Student: What surface does this minibinder cover on its target, a bacterial DUF6984 domain-containing protein?

Target: MIRLQPLPIYREPAAHERKLMDLLVAPDFPGVEQIREQLRSCNVREIDDEGSLGLQIQSAVTASVITRVPVELYAPDMDGFDVHVLLHVVDGICQEIEIYKDAPGPIRKLPERWNYFVPSSGGSNP

Starting binder: HKLDLNDNEDPRLIRRALRHFNHVRRGRGLAPIRYGQIQEMWVEDGYVYLRTRHGLNVAPLEDVLR

Modelled complex:
Amino acid sequence: MIRLQPLPIYREPAAHERKLMDLLVAPDFPGVEQIREQLRSCNVREIDDEGSLGLQIQSAVTASVITRVPVELYAPDMDGFDVHVLLHVVDGICQEIEIYKDAPGPIRKLPERWNYFVPSSGGSNP
Amino acid sequence: HKLDLNDNEDPRLIRRALRHFNHVRRGRGLAPIRYGQIQEMWVEDGYVYLRTRHGLNVAPLEDVLR
Repeated sequence: MIRLQPLPIYREPAAHERKLMDLLVAPDFPGVEQIREQLRSCNVREIDDEGSLGLQIQSAVTASVITRVPVELYAPDMDGFDVHVLLHVVDGICQEIEIYKDAPGPIRKLPERWNYFVPSSGGSNP
Repeated sequence: HKLDLNDNEDPRLIRRALRHFNHVRRGRGLAPIRYGQIQEMWVEDGYVYLRTRHGLNVAPLEDVLR
């Protein structure tokens, strides 16, 4: 049995994925209430080896975000290189939670505490 | 050609550029560039240019794509 192009199957989010979603909607930013509603009942599928998720939104509500990535989490991995979590919103609908590390190699341990970046909040960068 | 940051026609290039510049910045003790800080990004004559309010980051395209 050989599959030439395995298709990811959407599934309910795992506990750690739900936790990331809760973190992404914790800060205040334009559209966050609608995003919270979208993520409350969404399904996910894995799209890369770093844990990025494709999102299947079942809600009809759209979010009035001011930019494609209205919120970003970042924090160092155990080796000191930052891991980033980006929420991508296209045409008012969450499409992807992108996860990547600023260095080659695997994420060793997903950070427990994160720095937030929200483009509309200006001037608060460390 | 400048890339449209709100039109993700080149999502791999934006991510690779951020990864490359943030790897260099970590070595210098600088905070990472966050996606929302990008004012402009473009490719010209084999180089990637990424502007934030703090300045312009430049690297050869082949280094970014590695």

Tutor: It covers a face of strands and neighbouring loops, rich in aromatic and acidic side chains, using its first helix and the loop that follows. All structures and outcomes here are computed, not measured.

Student: The first trial is Arg34Phe. In the binder's loop, Arg34 lies against target Glu72, Tyr74 and Phe117 and hydrogen-bonds to Tyr74. Is the swap an improvement?

Tutor: Yes, a large predicted improvement, and it becomes the current lead. Phe34 gives up the hydrogen bond but keeps those neighbours and adds target His84. A flat ring probably suits this aromatic patch better than a flexible, charged chain.

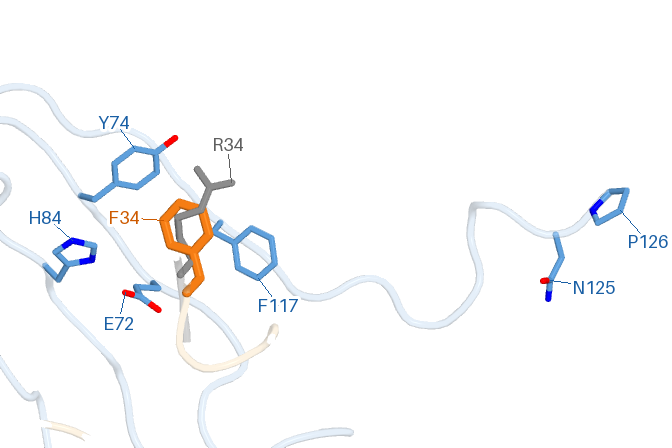
Arg34Phe, with the old side chain gray, the new one orange, and target residues including Glu72, Tyr74, His84 and Phe117 blue. These views use one predicted model apiece and draw its polar contacts as dashes; some don't hold up in repeat predictions, and the text doesn't count them.

Student: Next is Arg15Tyr/Arg26Leu/Tyr35Phe. On the helix, Arg15 forms salt bridges with target Asp48, Glu96 and Glu98, while Arg26 meets target Gly80 and Phe81. Loop residue Tyr35 rests on target Arg68, Val69, Leu86 and His88. Does this at least match the current lead?

Tutor: No, it is predicted to fall far short. The binder cannot be placed reliably, so its new contacts are unknown. Losing Arg15's salt bridges is a plausible cause, but the three swaps cannot be separated.

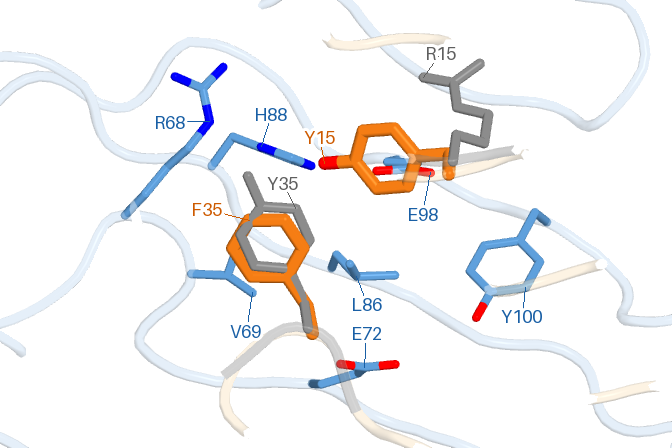
Tyr35Phe and Arg15Tyr overlaid on the earlier design's pose, with target Arg68, Leu86, His88, Glu98 and Tyr100.

Student: Does Tyr35Trp alone, on that patch around target Leu86, make a better or a worse binder?

Tutor: Neither; predicted binding stays comparable, and the lead is unchanged. Trp35 keeps the same neighbours and the backbone hydrogen bond to target Glu72, so either ring seems to serve.

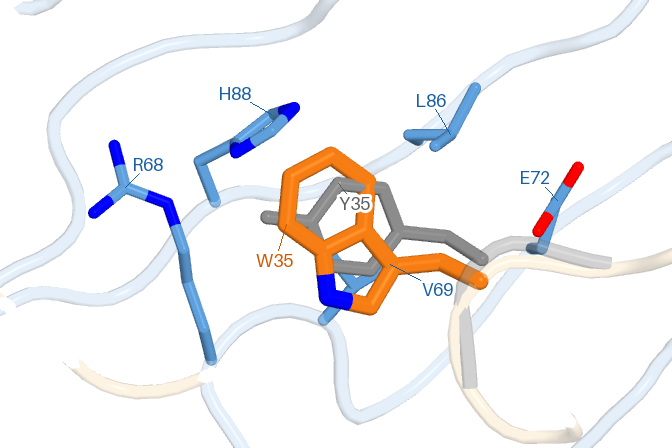
Tyr35Trp beside target Arg68, Val69, Glu72, Leu86 and His88.

Student: Arg26Lys/Gly27Leu/Tyr35Trp combines that swap with two on the helix. Arg26 touches target Phe81 and hydrogen-bonds to the Gly80 backbone, while Gly27 has no steady contact. How does it stack up?

Tutor: Ahead in the prediction, so all three swaps carry forward. Lys26 keeps those contacts and adds a salt bridge to target Asp82, Leu27 reaches target Phe81, and Trp35 sits as before. Since Tyr35Trp alone is neutral, the gain probably comes from the new charge pair, the added nonpolar contact, or both.

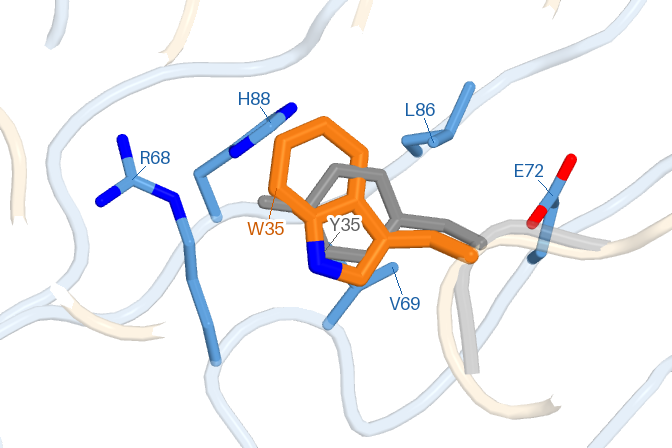
Tyr35Trp in the combined variant, with target Arg68, Val69, Glu72, Leu86 and His88.

Student: On the helix, Asn8 grazes target Arg68 and Val90, Leu18 grazes target Tyr100, and His23 meets target Phe81, Asp102 and Ala103. Is binding up, down or flat after Asn8Glu/Leu18Tyr/His23Tyr?

Tutor: Down, as modelled. Tyr18 gains hydrogen bonds to target Glu72 and His84, but Glu8 sits near target Asp91, and Tyr23 loses histidine's hydrogen bond to the target's Asp102 backbone. Binder Arg19 also loses its salt bridge to target Glu50. Repulsion between the acids may contribute, though no swap is isolated.

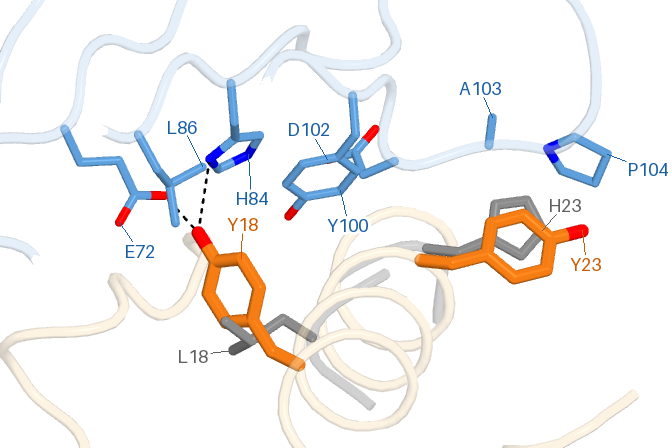
His23Tyr and Leu18Tyr with target Glu72, His84, Tyr100, Asp102 and Pro104.

Student: Leu18Ile/Lys26Val/Phe34Ile alters the light touch on target Tyr100, the salt bridge to Asp82 and the ring beside His84. Is that an improvement?

Tutor: No, a predicted regression. Ile18 still only brushes target Tyr100, Val26 loses the bonds to target Gly80 and Asp82, and Ile34 no longer reaches target His84. Shortening either of the latter two side chains could account for it.

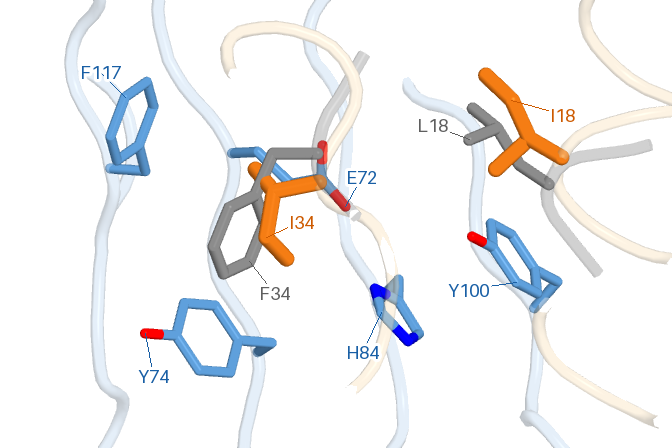
Phe34Ile and Leu18Ile with target Glu72, Tyr74, His84, Tyr100 and Phe117.

Student: Arg53Ala changes a binder loop residue with no steady target contact. I need something as good as the current lead. Does it clear that bar?

Tutor: Yes, it is predicted to match it, though it is not carried forward. Ala53 makes no steady contact either, which likely explains the tie.

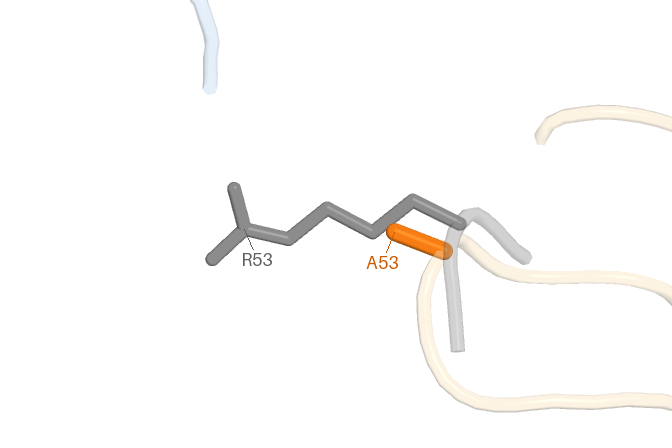
Arg53Ala, with no target residue close enough to draw.

Student: Phe34 sits among target Glu72, Tyr74, His84 and Phe117. Does Phe34Leu make the binder better or worse?

Tutor: Worse, by prediction. Leu34 loses target His84 while keeping the other three. This single swap suggests that being hydrophobic is not enough here, and that the ring's reach and flat face matter.

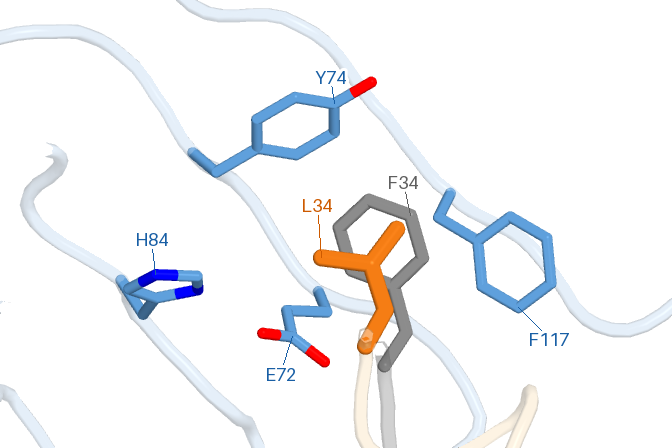
Phe34Leu with target Glu72, Tyr74, His84 and Phe117.

Student: Nearby in the loop, Pro32 touches target Tyr74 and His84. How does Pro32Phe compare with the current lead?

Tutor: Roughly level in predicted binding, so proline stays. Phe32 adds target Asp82 and Asp102, but binder Phe34 loses its contact with target His84. The gains and losses may cancel.

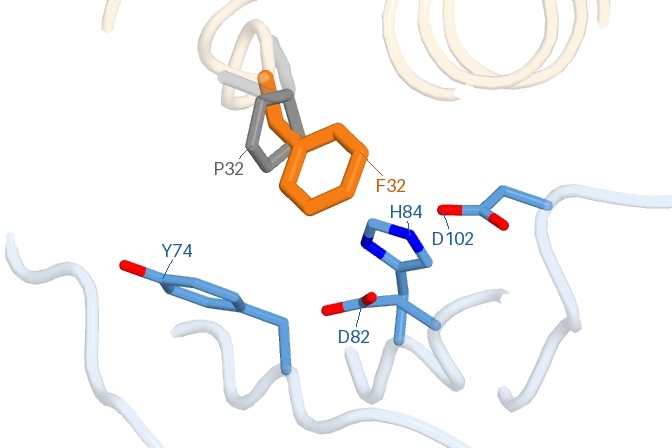
Pro32Phe with target Tyr74, Asp82, His84 and Asp102.

Student: Pro11, in the helix, only skims target Arg68. Up, down or flat after Pro11Ala?

Tutor: Up, as computed, and this becomes the current lead. Ala11 still only skims Arg68, so its contacts don't explain the gain. Binder Asn6 changes how it hydrogen-bonds to that arginine, and alanine may let the helix settle more comfortably, but that is conjecture.

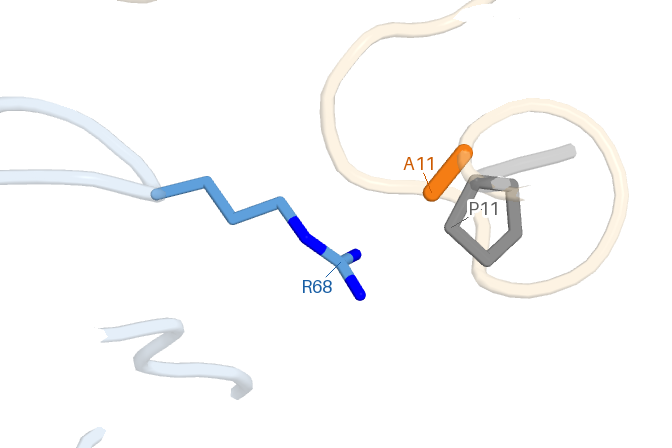
Pro11Ala near target Arg68.

Student: Gly36, in the loop, lightly touches target Phe117 and Pro119. Does Gly36Tyr improve binding?

Tutor: No, the prediction is a regression. Tyr36 lies against both, plus target Ile66 and Thr67, but binder Phe34 loses target His84 and binder Asn6 loses its bond to target Arg68. The bulk may displace its neighbours, or the loop may need glycine's flexibility.

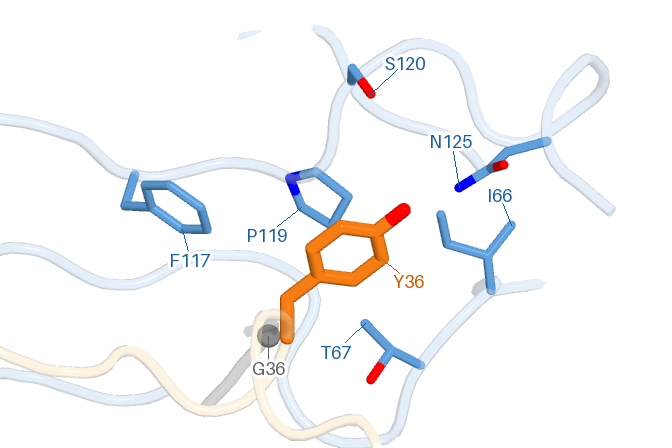
Gly36Tyr with target Ile66, Thr67, Phe117 and Pro119.

Student: Asn57, on the binder's third strand, has no lasting target contact. Is Asn57Tyr at least as good as the current lead?

Tutor: Yes, a predicted match, and the lead stands. Tyr57 also stays clear of the target, so it presumably has little to contribute.

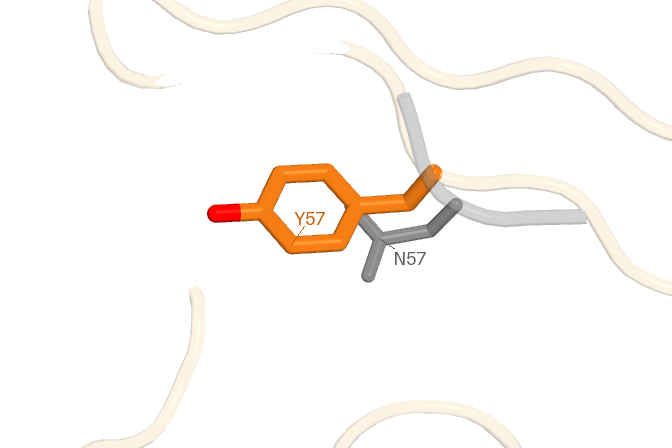
Asn57Tyr, with no target residue near enough to show.

Student: Lys26Asp/Phe34Leu/Gly36Asn replaces the lysine paired with target Asp82, the ring against His84 and the glycine by Phe117. A better binder or a worse one?

Tutor: A worse one, as modelled. Asn36 gains hydrogen bonds to target Thr67 and Val69, but Asp26 puts negative charge beside target Asp82 and Asp102, and Leu34 again misses His84. Phe34Leu is unfavorable alone, so any extra cost from repulsion is an inference.

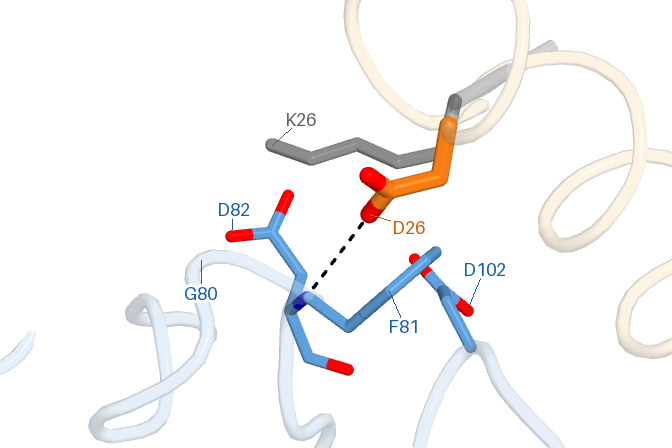
Lys26Asp with target Gly80, Phe81, Asp82 and Asp102.

Student: Trp35 rests on target Arg68, Val69, Leu86 and His88. Where does Trp35Arg stand against the current lead?

Tutor: Roughly level in the prediction, and tryptophan stays. Arg35 loses target His88 and brings a like charge near Arg68, yet keeps Val69, Leu86 and the backbone bond to Glu72. Its long chain and flat tip may partly stand in for a ring.

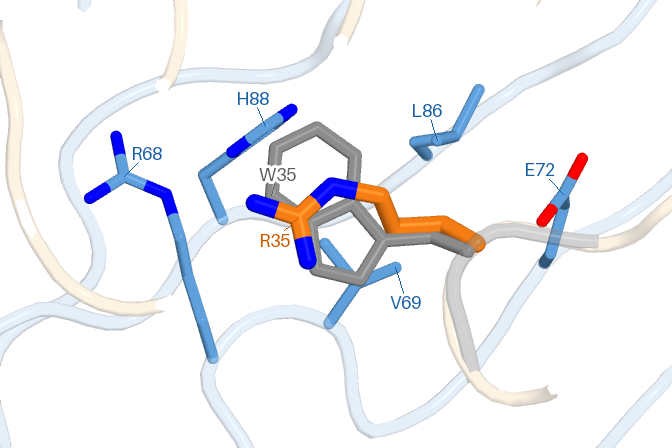
Trp35Arg with target Arg68, Val69, Glu72, Leu86 and His88.

Student: His23 hydrogen-bonds to the target's Asp102 backbone, Lys26 bonds to target Gly80 and Asp82, and Phe34 covers the aromatic patch. Up, down or flat after His23Phe/Lys26His/Phe34Pro?

Tutor: Predicted binding is down. Phe23 touches target Phe81 and Asp102 through Pro104 without the hydrogen bond. His26 keeps only target Phe81, and Pro34 only target Phe117. The lost polar bonds and thinner packing could each contribute.

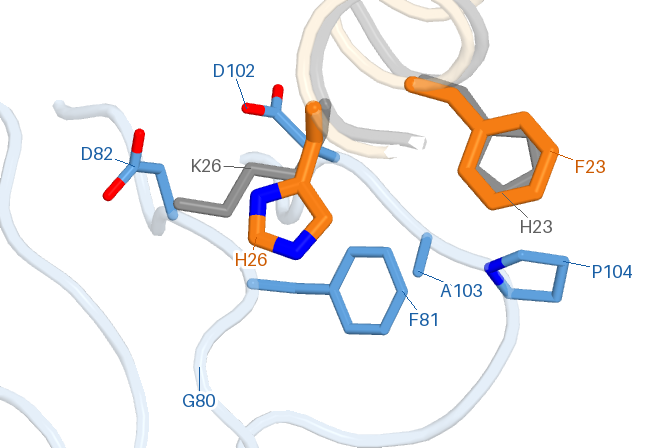
His23Phe and Lys26His with target Gly80, Phe81, Asp82, Asp102 and Pro104.

Student: Trp35Leu replaces the ring spanning target Arg68, Val69, Leu86 and His88. Is it an improvement?

Tutor: No, a computed regression. Leu35 keeps target Val69, Leu86 and the Glu72 bond but loses Arg68 and His88. Arginine gives up that packing too without a penalty, so the difference may lie in leucine's shorter reach, or in the hydrogen bonds from binder Asn6 and Asn8 to target Arg68, which also disappear here.

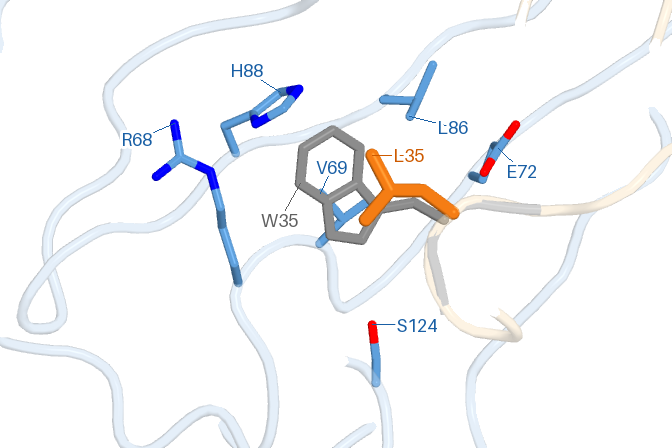
Trp35Leu with target Arg68, Val69, Glu72, Leu86 and His88.

Student: His23 touches target Asp102 and Ala103 and bonds to the Asp102 backbone. Does His23Asn meet the bar set by the current lead?

Tutor: Yes, it is expected to match the lead, without replacing it. Asn23 loses target Ala103 but keeps the hydrogen bond, which may be the more useful contact.

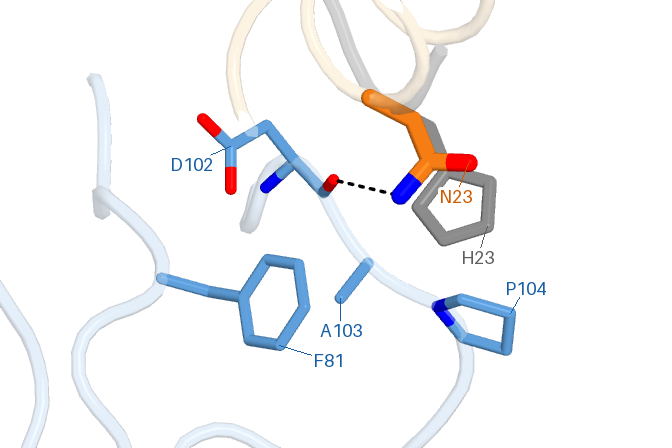
His23Asn with target Phe81, Asp102, Ala103 and Pro104.

Student: Which design is best overall?

Tutor: The one carrying Pro11Ala/Arg26Lys/Gly27Leu/Arg34Phe/Tyr35Trp, which is predicted to bind far better than the start and has a confidently modelled interface.

Final binder: HKLDLNDNEDARLIRRALRHFNHVRKLRGLAPIFWGQIQEMWVEDGYVYLRTRHGLNVAPLEDVLR

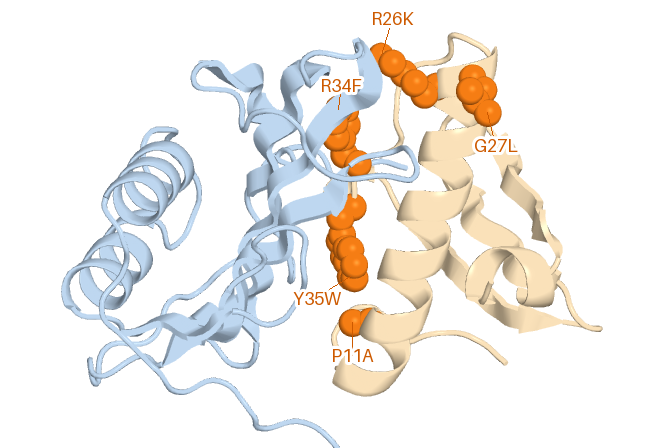
The whole final complex, with the target pale blue, the binder pale orange and side chains that differ from the start as orange spheres.

Student: So what does this target want from a binder?

Tutor: In the binder's loop, the predictions most clearly favor phenylalanine at 34, against target Tyr74, His84 and Phe117. They favor a large side chain at 35, over target Val69 and Leu86, where tryptophan, tyrosine and arginine all serve, and glycine at 36.

Along the helix, they favor positive charges facing target acids: Arg15 with Glu96 and Glu98, Arg19 with Glu50, and Lys26 with Asp82. Binder Leu27 adds nonpolar contact with target Phe81, though none of these four is tested alone. A hydrogen-bonding histidine or asparagine suits 23, and alanine beats proline at 11.

They disfavor leucine at 34 or 35 and tyrosine at 36. Less certainly, they argue against removing Arg15 or placing acids at 8 and 26, beside the target's own.